Engineer: The target is a putative quinol monooxygenase from Bacillaceae, possibly just one domain of it.

Target sequence: MHMVHVAIHVKEEFITPFKEAIKENASHSIQEEGVIAFDVLQDQEDNKRFTLVEIYKTPQDQKRHRETDHFLRFKSVIPQMLAEPYTIQTFDRIFSGIPRT

Starting antibody Fv: VH: EVQLQQSGAELVKPGASVKLSCKASGYTSKFDFMHWVKQRPGRGLEWIGRIFPGYSIVKYNLKFKSKATLTVDKPSSTAYMQLSSLTSEDSAVYYCARESFSEFGADNYWGQGTTLTVSS VL: QAVVTQESALTTSPGETVTLTCRSSTGTGGFGNNINWVQEKPRHLFTGLIGGTSNRVPGVPARFSGSLIGNKAALTITGAQTEDEAIYFCALWYNDVVVFGGGTKLTVL

Predicted starting complex, target first:
Amino acid sequence: MHMVHVAIHVKEEFITPFKEAIKENASHSIQEEGVIAFDVLQDQEDNKRFTLVEIYKTPQDQKRHRETDHFLRFKSVIPQMLAEPYTIQTFDRIFSGIPRT
Amino acid sequence: EVQLQQSGAELVKPGASVKLSCKASGYTSKFDFMHWVKQRPGRGLEWIGRIFPGYSIVKYNLKFKSKATLTVDKPSSTAYMQLSSLTSEDSAVYYCARESFSEFGADNYWGQGTTLTVSS
Amino acid sequence: QAVVTQESALTTSPGETVTLTCRSSTGTGGFGNNINWVQEKPRHLFTGLIGGTSNRVPGVPARFSGSLIGNKAALTITGAQTEDEAIYFCALWYNDVVVFGGGTKLTVL
């Protein structure tokens, strides 16, 4: 499993259009064969800050994701919406809990 | 493959206001930007401002903030620029330019320009 | 306030490669600093050539390319043609503001 967090800081006036842009990208991203999860989180204390929680089967699946039309459209749109460059962290999963249902 | 059609030439008197239009056709997106640009002979290009038509978010060049007002009519895909308190310094060709975004990156498309003459 | 500088004029010949440059006083490239290239032909005919620093606008001939070279943006015409004689403007998006360069007059002889 290849685990990725993306930290995003949006300009105040672009919060609404950013949420629409990221939801469009996320809705296509969860249909990719190599994408296990693609969560979009908005910070409860600062609504201009977002975290993407992305899980891929392999690092190559993240590379394939970044070549998709939906990702490339998203990448072309968001720079004018961001207050600063986004950052990416990658993780090894050392424990995985499965919620009881 | 966006096309921009601007309104026709204007002859107006000092002190008046004018409203210029720019209609977009072809593929457009709510994430496109519409820019307005002023050109005077020998003076190059000046950026007036831009509007984010899907959300009516506007940014002005400070030089034009009290001169220009940018609006959009979403149903007709038409952007407007109103220029107020006209003087001879406002005589110019005005362009709309659209910045569009796709999987291939950012594109830009230009209208044909509208000539404004402010004369006594 | 950014100042965007271009060559005032360049001369080339058909078939040659020519590079037009664009430099910002506040830095060229970097986050949020897109460079667009626009061609002006007689009778105020403006055609977008390059967006997002390197993206060729659909329908623009493949001989046009955009890039960053050091601290400058570049428009390269590989195999210039006589119809490429025009004025070329760069536009810099900086801090949500657009600044145009003064334009480069390209002569093709």
């Amino acid at each position: 499993m290849h685990m990725v967090h993306v930290a995003i800081h949006v300009k105040e006036e672009f919060i609404t259009p950013f949420k629409e842009a990221i939801k469009e990208n996320a809705s296509h991203s969860i249909q990719e064969e190599g994408v296990i999860a693609f969560d979009v989180l908005q910070d409860q204390e600062d609504n201009k800050r977002f975290t993407l929680v992305e899980i891929y089967k392999t690092p190559q699946d993240q590379k394939r994701h970044r070549e998709t039309d939906h990702f490339l459209r998203f990448k072309s749109v968001i720079p004018q919406m961001l207050a600063e460059p986004y950052t990416i962290q990658t993780f090894d999963r050392i424990f995985s809990g499965i919620p009881r249902t | 493959e966006v096309q921009l059609q601007q309104s026709g030439a204007e002859l107006v008197k000092p002190g008046a206001s004018v409203k210029l239009s720019c209609k977009a056709s072809g593929y457009t997106s709510k994430f496109d930007f519409m820019h307005w640009v002023k050109q005077r002979p020998g003076r190059g290009l000046e950026w007036i401002g831009r509007i984010f038509p899907g959300y009516s978010i506007v940014k002005y060049n400070l030089k034009f903030k009290s001169k220009a007002t940018l609006t959009v009519d979403k149903p007709s895909s038409t952007a407007y620029m109103q220029l107020s308190s006209l003087t001879s310094e406002d005589s110019a060709v005005y362009y709309c330019a659209r910045e569009s975004f796709s999987e291939f990156g950012a594109d830009n498309y230009w209208g044909q320009g509208t000539t404004l003459t402010v004369s006594s | 306030q950014a100042v965007v500088t271009q060559e005032s004029a360049l001369t080339t010949s058909p078939g040659e490669t020519v590079t037009l440059t664009c430099r910002s006083s506040t830095g060229t490239g970097g986050f949020g600093n897109n460079i667009n290239w626009v061609q002006e032909k007689p009778r105020h005919l403006f055609t977008g050539l390059i967006g997002g620093t390197s993206n060729r606008v659909p329908g623009v001939p493949a001989r046009f390319s955009g890039s960053l070279i050091g601290n400058k943006a570049a428009l390269t015409i590989t195999g210039a043609q006589t119809e490429d004689e025009a004025i070329y403007f760069c536009a810099l998006w900086y801090n949500d503001v657009v600044v145009f360069g003064g334009g480069t007059k390209l002569t093709v002889l």

Where is the site?

Analyst: It covers two helical stretches, T16 to E24 and D69 to M81, plus neighbouring loops. Binder residues carry H: or L: for heavy or light chain, numbered sequentially along each; bare residue names are the target's. All structures and binding effects here are computed, not measured.

Engineer: H:E103, in CDR-H3, forms a salt bridge with R73 and touches L72 and the like-charged D69. True or false: E to W at position 103 would cost binding.

Analyst: True, a large loss is predicted. Tryptophan keeps only the D69 contact, and its bulk probably fits poorly here.

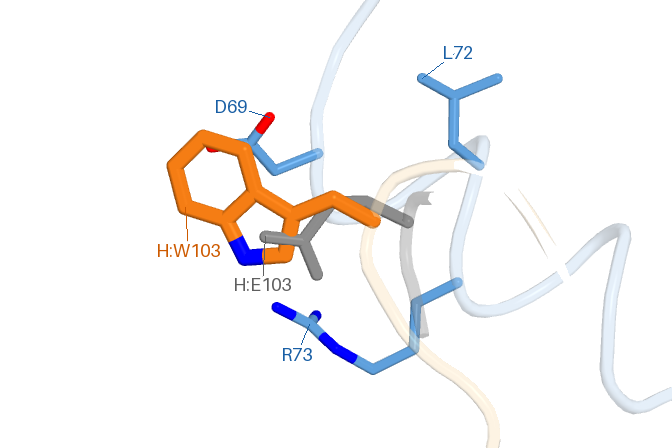
H:E103 to W beside D69, L72 and R73, with the old side chain gray, the new one orange and target residues blue. Throughout, dashed lines are the polar contacts of just the one model drawn; a bond that most other predictions lack is treated as absent in the text.

Engineer: H:K30, in CDR-H1, pairs with E20. Determine whether binding rises after K to R at position 30.

Analyst: No, predicted binding stays flat. Arginine bridges to E24 as well as E20, but exposed ion pairs compete with water and may add little. We keep lysine.

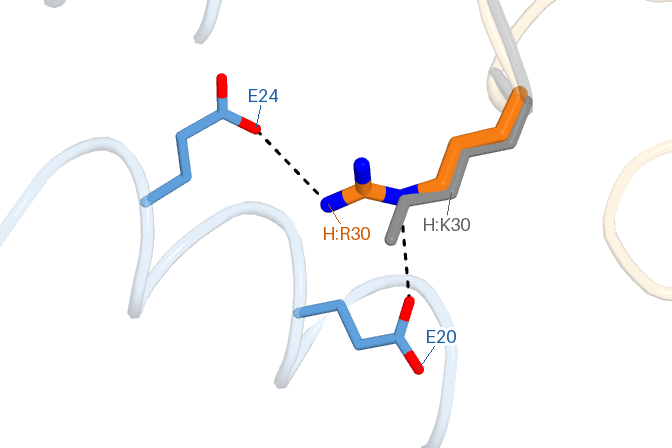
H:K30 to R beside E20 and E24.

Engineer: Back at H:E103, against D69, L72 and R73, might E to Y at position 103 weaken binding?

Analyst: Yes, poorer binding is expected, though less severely than with tryptophan. Tyrosine touches D69 and L72 but loses the salt bridge, and a ring again seems ill suited.

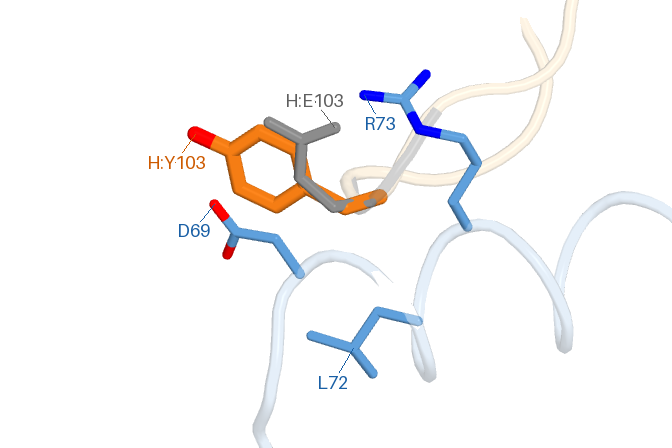
H:E103 to Y beside D69, L72 and R73.

Engineer: H:F52, in CDR-H2, rests against F14, P17 and M81. True or false: F to L at position 52 would cost binding.

Analyst: False; it gains predicted binding, and this variant becomes the parent sequence. Leucine gives up M81 but keeps F14 and P17. A smaller hydrophobic side chain may settle more comfortably on this patch.

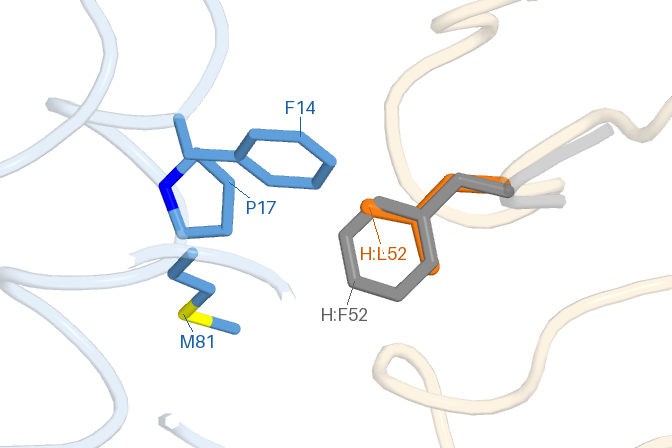
H:F52 to L beside F14, P17 and M81.

Engineer: H:S102 makes a backbone hydrogen bond with S76. Does binding rise after S to I at position 102?

Analyst: No, it falls sharply in the prediction. Isoleucine only grazes S76. L:N95 picks up K11, but H:F31 loses E20, H:L52 loses P17 and H:F101 loses S76. The branched side chain probably pushes the binder out of position.

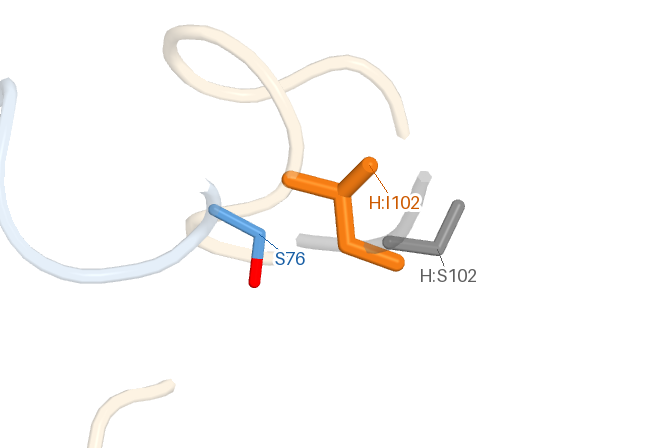
H:S102 to I beside S76, with the old binder overlaid on the new pose.

Engineer: H:F101 lies against S76, V77 and Q80. Might F to S at position 101 bind more poorly?

Analyst: Yes, much poorer binding is expected. Serine hardly reaches S76 and V77. Although H:F104 now meets L72, H:S102 loses its hydrogen bond and H:E103 leaves D69. The ring probably anchors the loop.

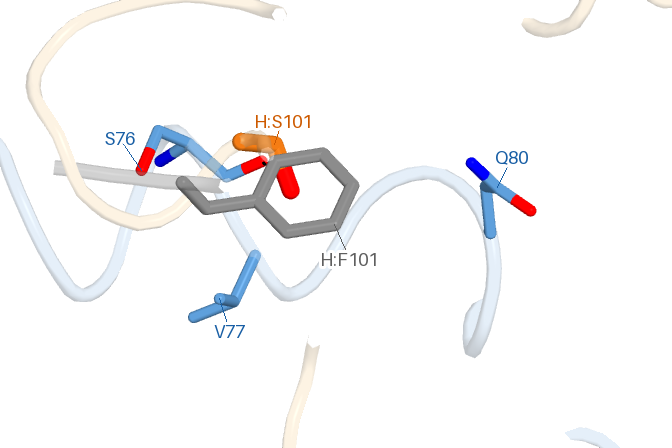
H:F101 to S beside S76, V77 and Q80.

Engineer: L:N34, in CDR-L1, just brushes Q80. True or false: N to D at position 34 would cost binding.

Analyst: False; predicted binding is retained, without a gain. Aspartate makes no lasting target contact, so this position seems peripheral. Asparagine stays.

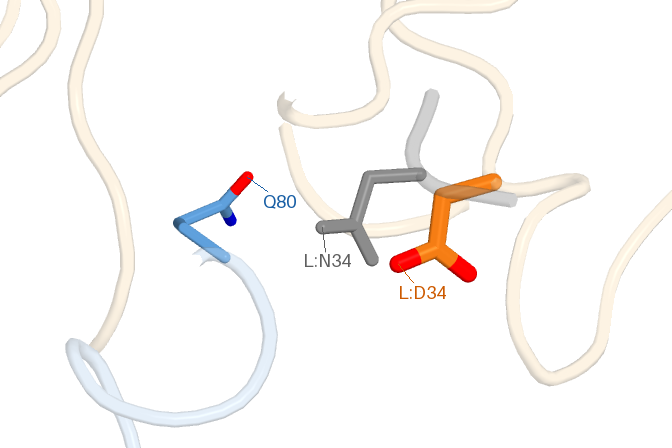
L:N34 to D near Q80.

Engineer: H:I57 touches E13 and P17, and L:W93 touches Q80. Determine whether binding rises with I to H at heavy position 57 together with W to Y at light position 93.

Analyst: No, predicted binding falls steeply. No reliable pose emerges, so contacts cannot explain the loss, and neither substitution can be blamed alone.

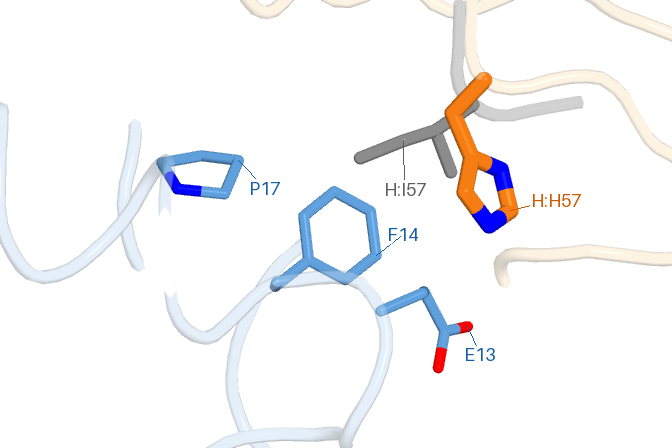
H:I57 to H beside E13, F14 and P17.

Engineer: H:Y55 covers T16, P17 and E20, and hydrogen-bonds to E20. Might Y to R at position 55 weaken binding?

Analyst: Yes, far weaker binding is expected, and the complex cannot be placed with confidence. Arginine could in principle pair with E20, but a broad ring over P17 may matter more.

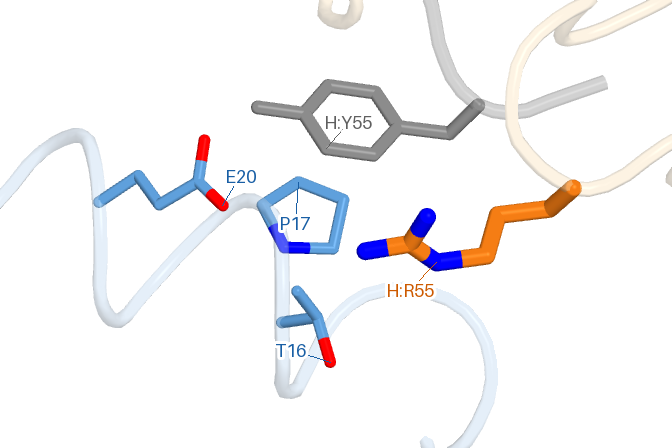
H:Y55 to R beside T16, P17 and E20.

Engineer: Returning to H:F101, on S76, V77 and Q80, true or false: F to L at position 101 would cost binding.

Analyst: True, the predicted loss is large. Leucine holds only Q80, while H:E103 loses D69 and its bridge to R73. Hydrophobicity alone seems insufficient without the ring's reach and flat face.

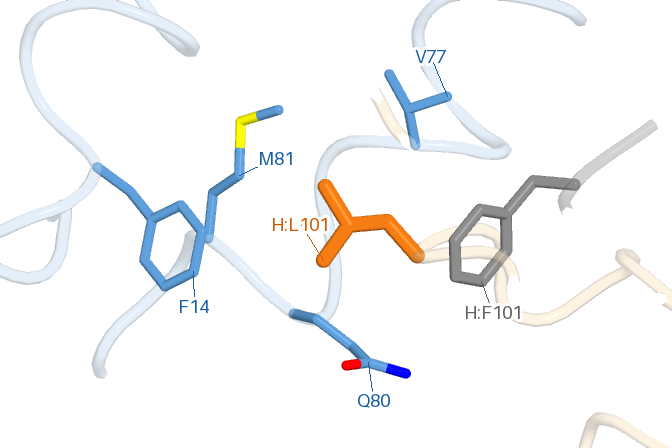
H:F101 to L among F14, V77, Q80 and M81, with the old binder overlaid on the new pose.

Engineer: H:L52 sits on F14 and P17. Does binding rise after L to Y at position 52?

Analyst: No, it is predicted to fall. Tyrosine touches the same residues, but H:F31 loses P17. As with phenylalanine, a ring may crowd this spot.

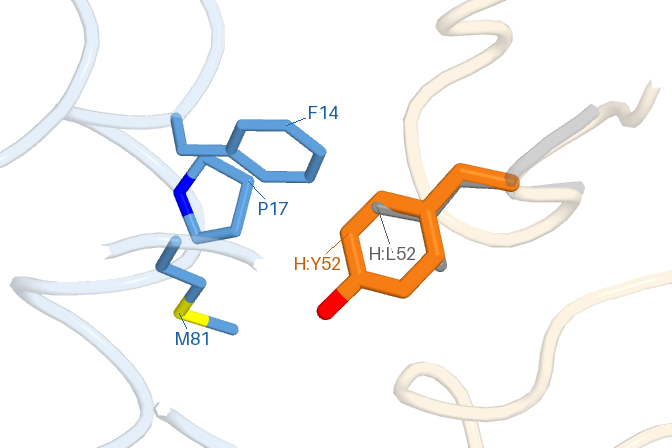
H:L52 to Y beside F14, P17 and M81.

Engineer: With H:F101 still against S76, V77 and Q80, might F to Y at position 101 bind more poorly?

Analyst: No, it should bind better by the prediction, and it becomes the parent sequence. Tyrosine preserves the ring and its partners. The hydroxyl may suit the partly polar surroundings, but the contacts do not explain the gain.

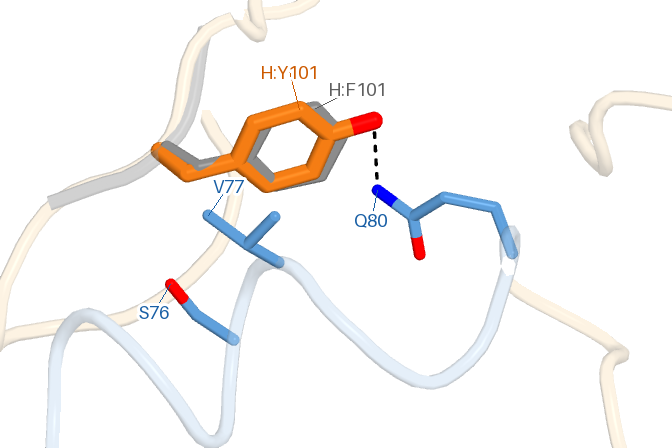
H:F101 to Y beside S76, V77 and Q80.

Engineer: H:P53 has no consistent target contact, while H:E103 touches D69 and L72 and pairs with R73. True or false: P to V at position 53 plus E to A at position 103 would cost binding.

Analyst: False; predicted binding improves, and both enter the parent sequence. Valine stays off the target, and alanine touches only D69, so the salt bridge is dispensable in this variant. Relieving repulsion from D69 without adding bulk may help, as may a change in CDR-H2 shape, but the effects cannot be separated.

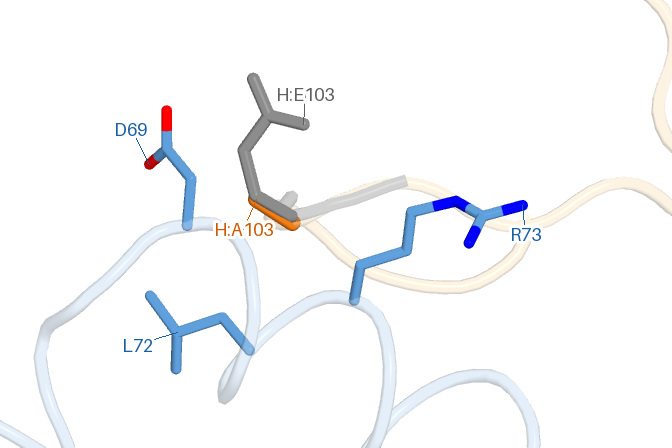
H:E103 to A beside D69, L72 and R73.

Engineer: H:Y55 lies over T16 and P17 and hydrogen-bonds to E20. Determine whether binding rises after Y to W at position 55.

Analyst: No, it stays level in the prediction, so tyrosine remains. Tryptophan covers P17 and E20 without T16 or the hydrogen bond, and H:F31 loses P17. Set against arginine, this suggests the aromatic surface is what counts.

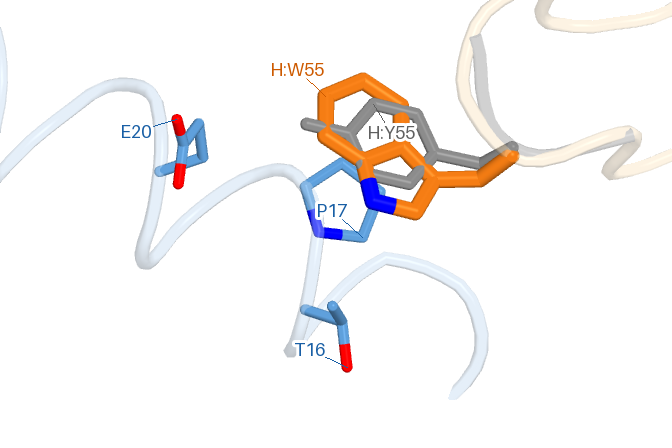
H:Y55 to W beside T16, P17 and E20.

Engineer: H:A103 touches D69. Might A to G at position 103 weaken binding?

Analyst: Yes, much weaker binding is expected. Glycine only skims R73 and S76, and H:S102 loses its hydrogen bond, though H:F104 gains L72. Glycine's flexibility probably unsettles the loop.

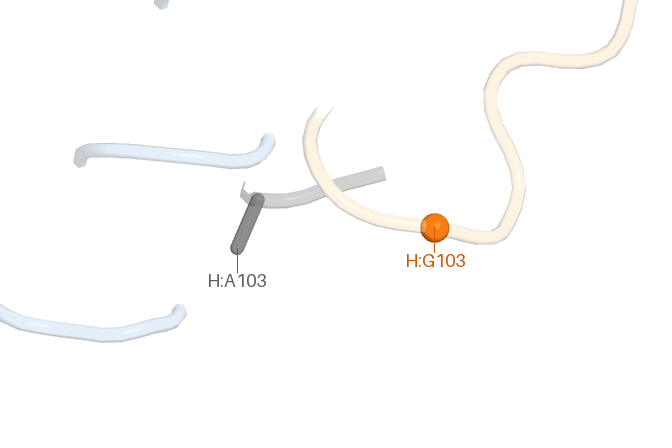
H:A103 to G, with the old binder overlaid on the new pose.

Engineer: L:W93, in CDR-L3, leans on Q80. True or false: W to Q at position 93 would cost binding.

Analyst: False; predicted binding is about the same, so tryptophan stays. Glutamine hydrogen-bonds to Q80, and L:D96 gains a salt bridge with K11 while H:R50 loses one with E13. These exchanges may cancel.

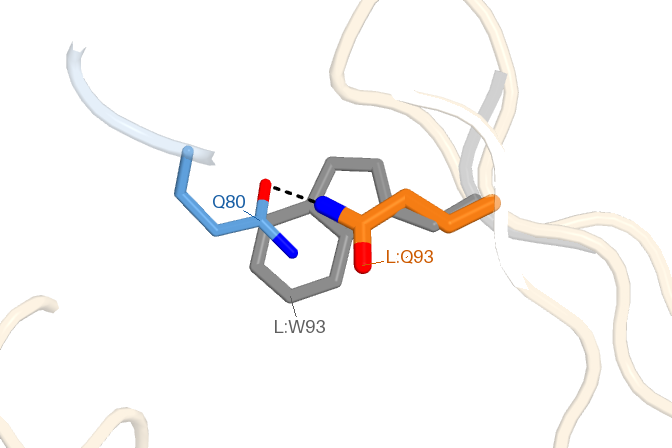
L:W93 to Q beside Q80.

Engineer: Which design is best overall?

Analyst: The one with four heavy-chain substitutions: F to L at position 52, P to V at 53, F to Y at 101 and E to A at 103. It is predicted to bind far better than the start, with a confidently modelled interface.

Final sequence: VH: EVQLQQSGAELVKPGASVKLSCKASGYTSKFDFMHWVKQRPGRGLEWIGRILVGYSIVKYNLKFKSKATLTVDKPSSTAYMQLSSLTSEDSAVYYCARESYSAFGADNYWGQGTTLTVSS VL: QAVVTQESALTTSPGETVTLTCRSSTGTGGFGNNINWVQEKPRHLFTGLIGGTSNRVPGVPARFSGSLIGNKAALTITGAQTEDEAIYFCALWYNDVVVFGGGTKLTVL

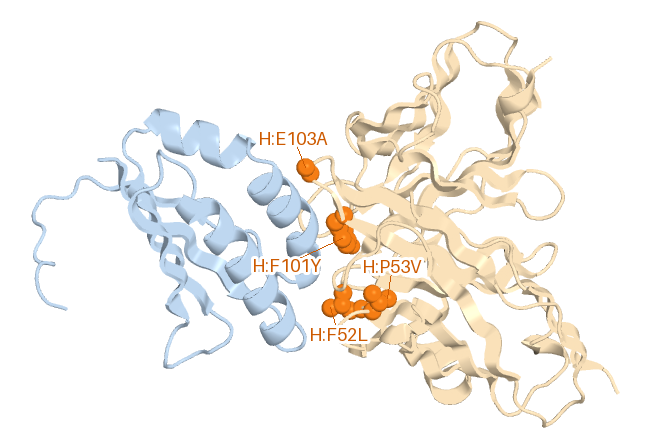
The whole final complex, with the target pale blue, the binder pale orange and side chains that differ from the start as orange spheres.

Engineer: What does this target want from a binder?

Analyst: The predictions favor an aromatic ring at H:101 against S76 and V77, preferably tyrosine, and another at H:55 over P17 and E20. At H:52, leucine suits F14 and P17 better than either ring tried. CDR-H3 does best with serine at H:102, whose backbone bonding to S76 is retained, and alanine at H:103, seen only alongside H:V53.

H:F31, H:F33 and L:F31 supply further packing, though none is varied. H:30 accepts lysine or arginine opposite E20, while L:34 and L:93 tolerate the polar substitutions tried singly.

The predictions argue against rings or glycine at H:103, isoleucine at H:102, serine or leucine at H:101, arginine at H:55, and histidine at H:57 combined with tyrosine at L:93.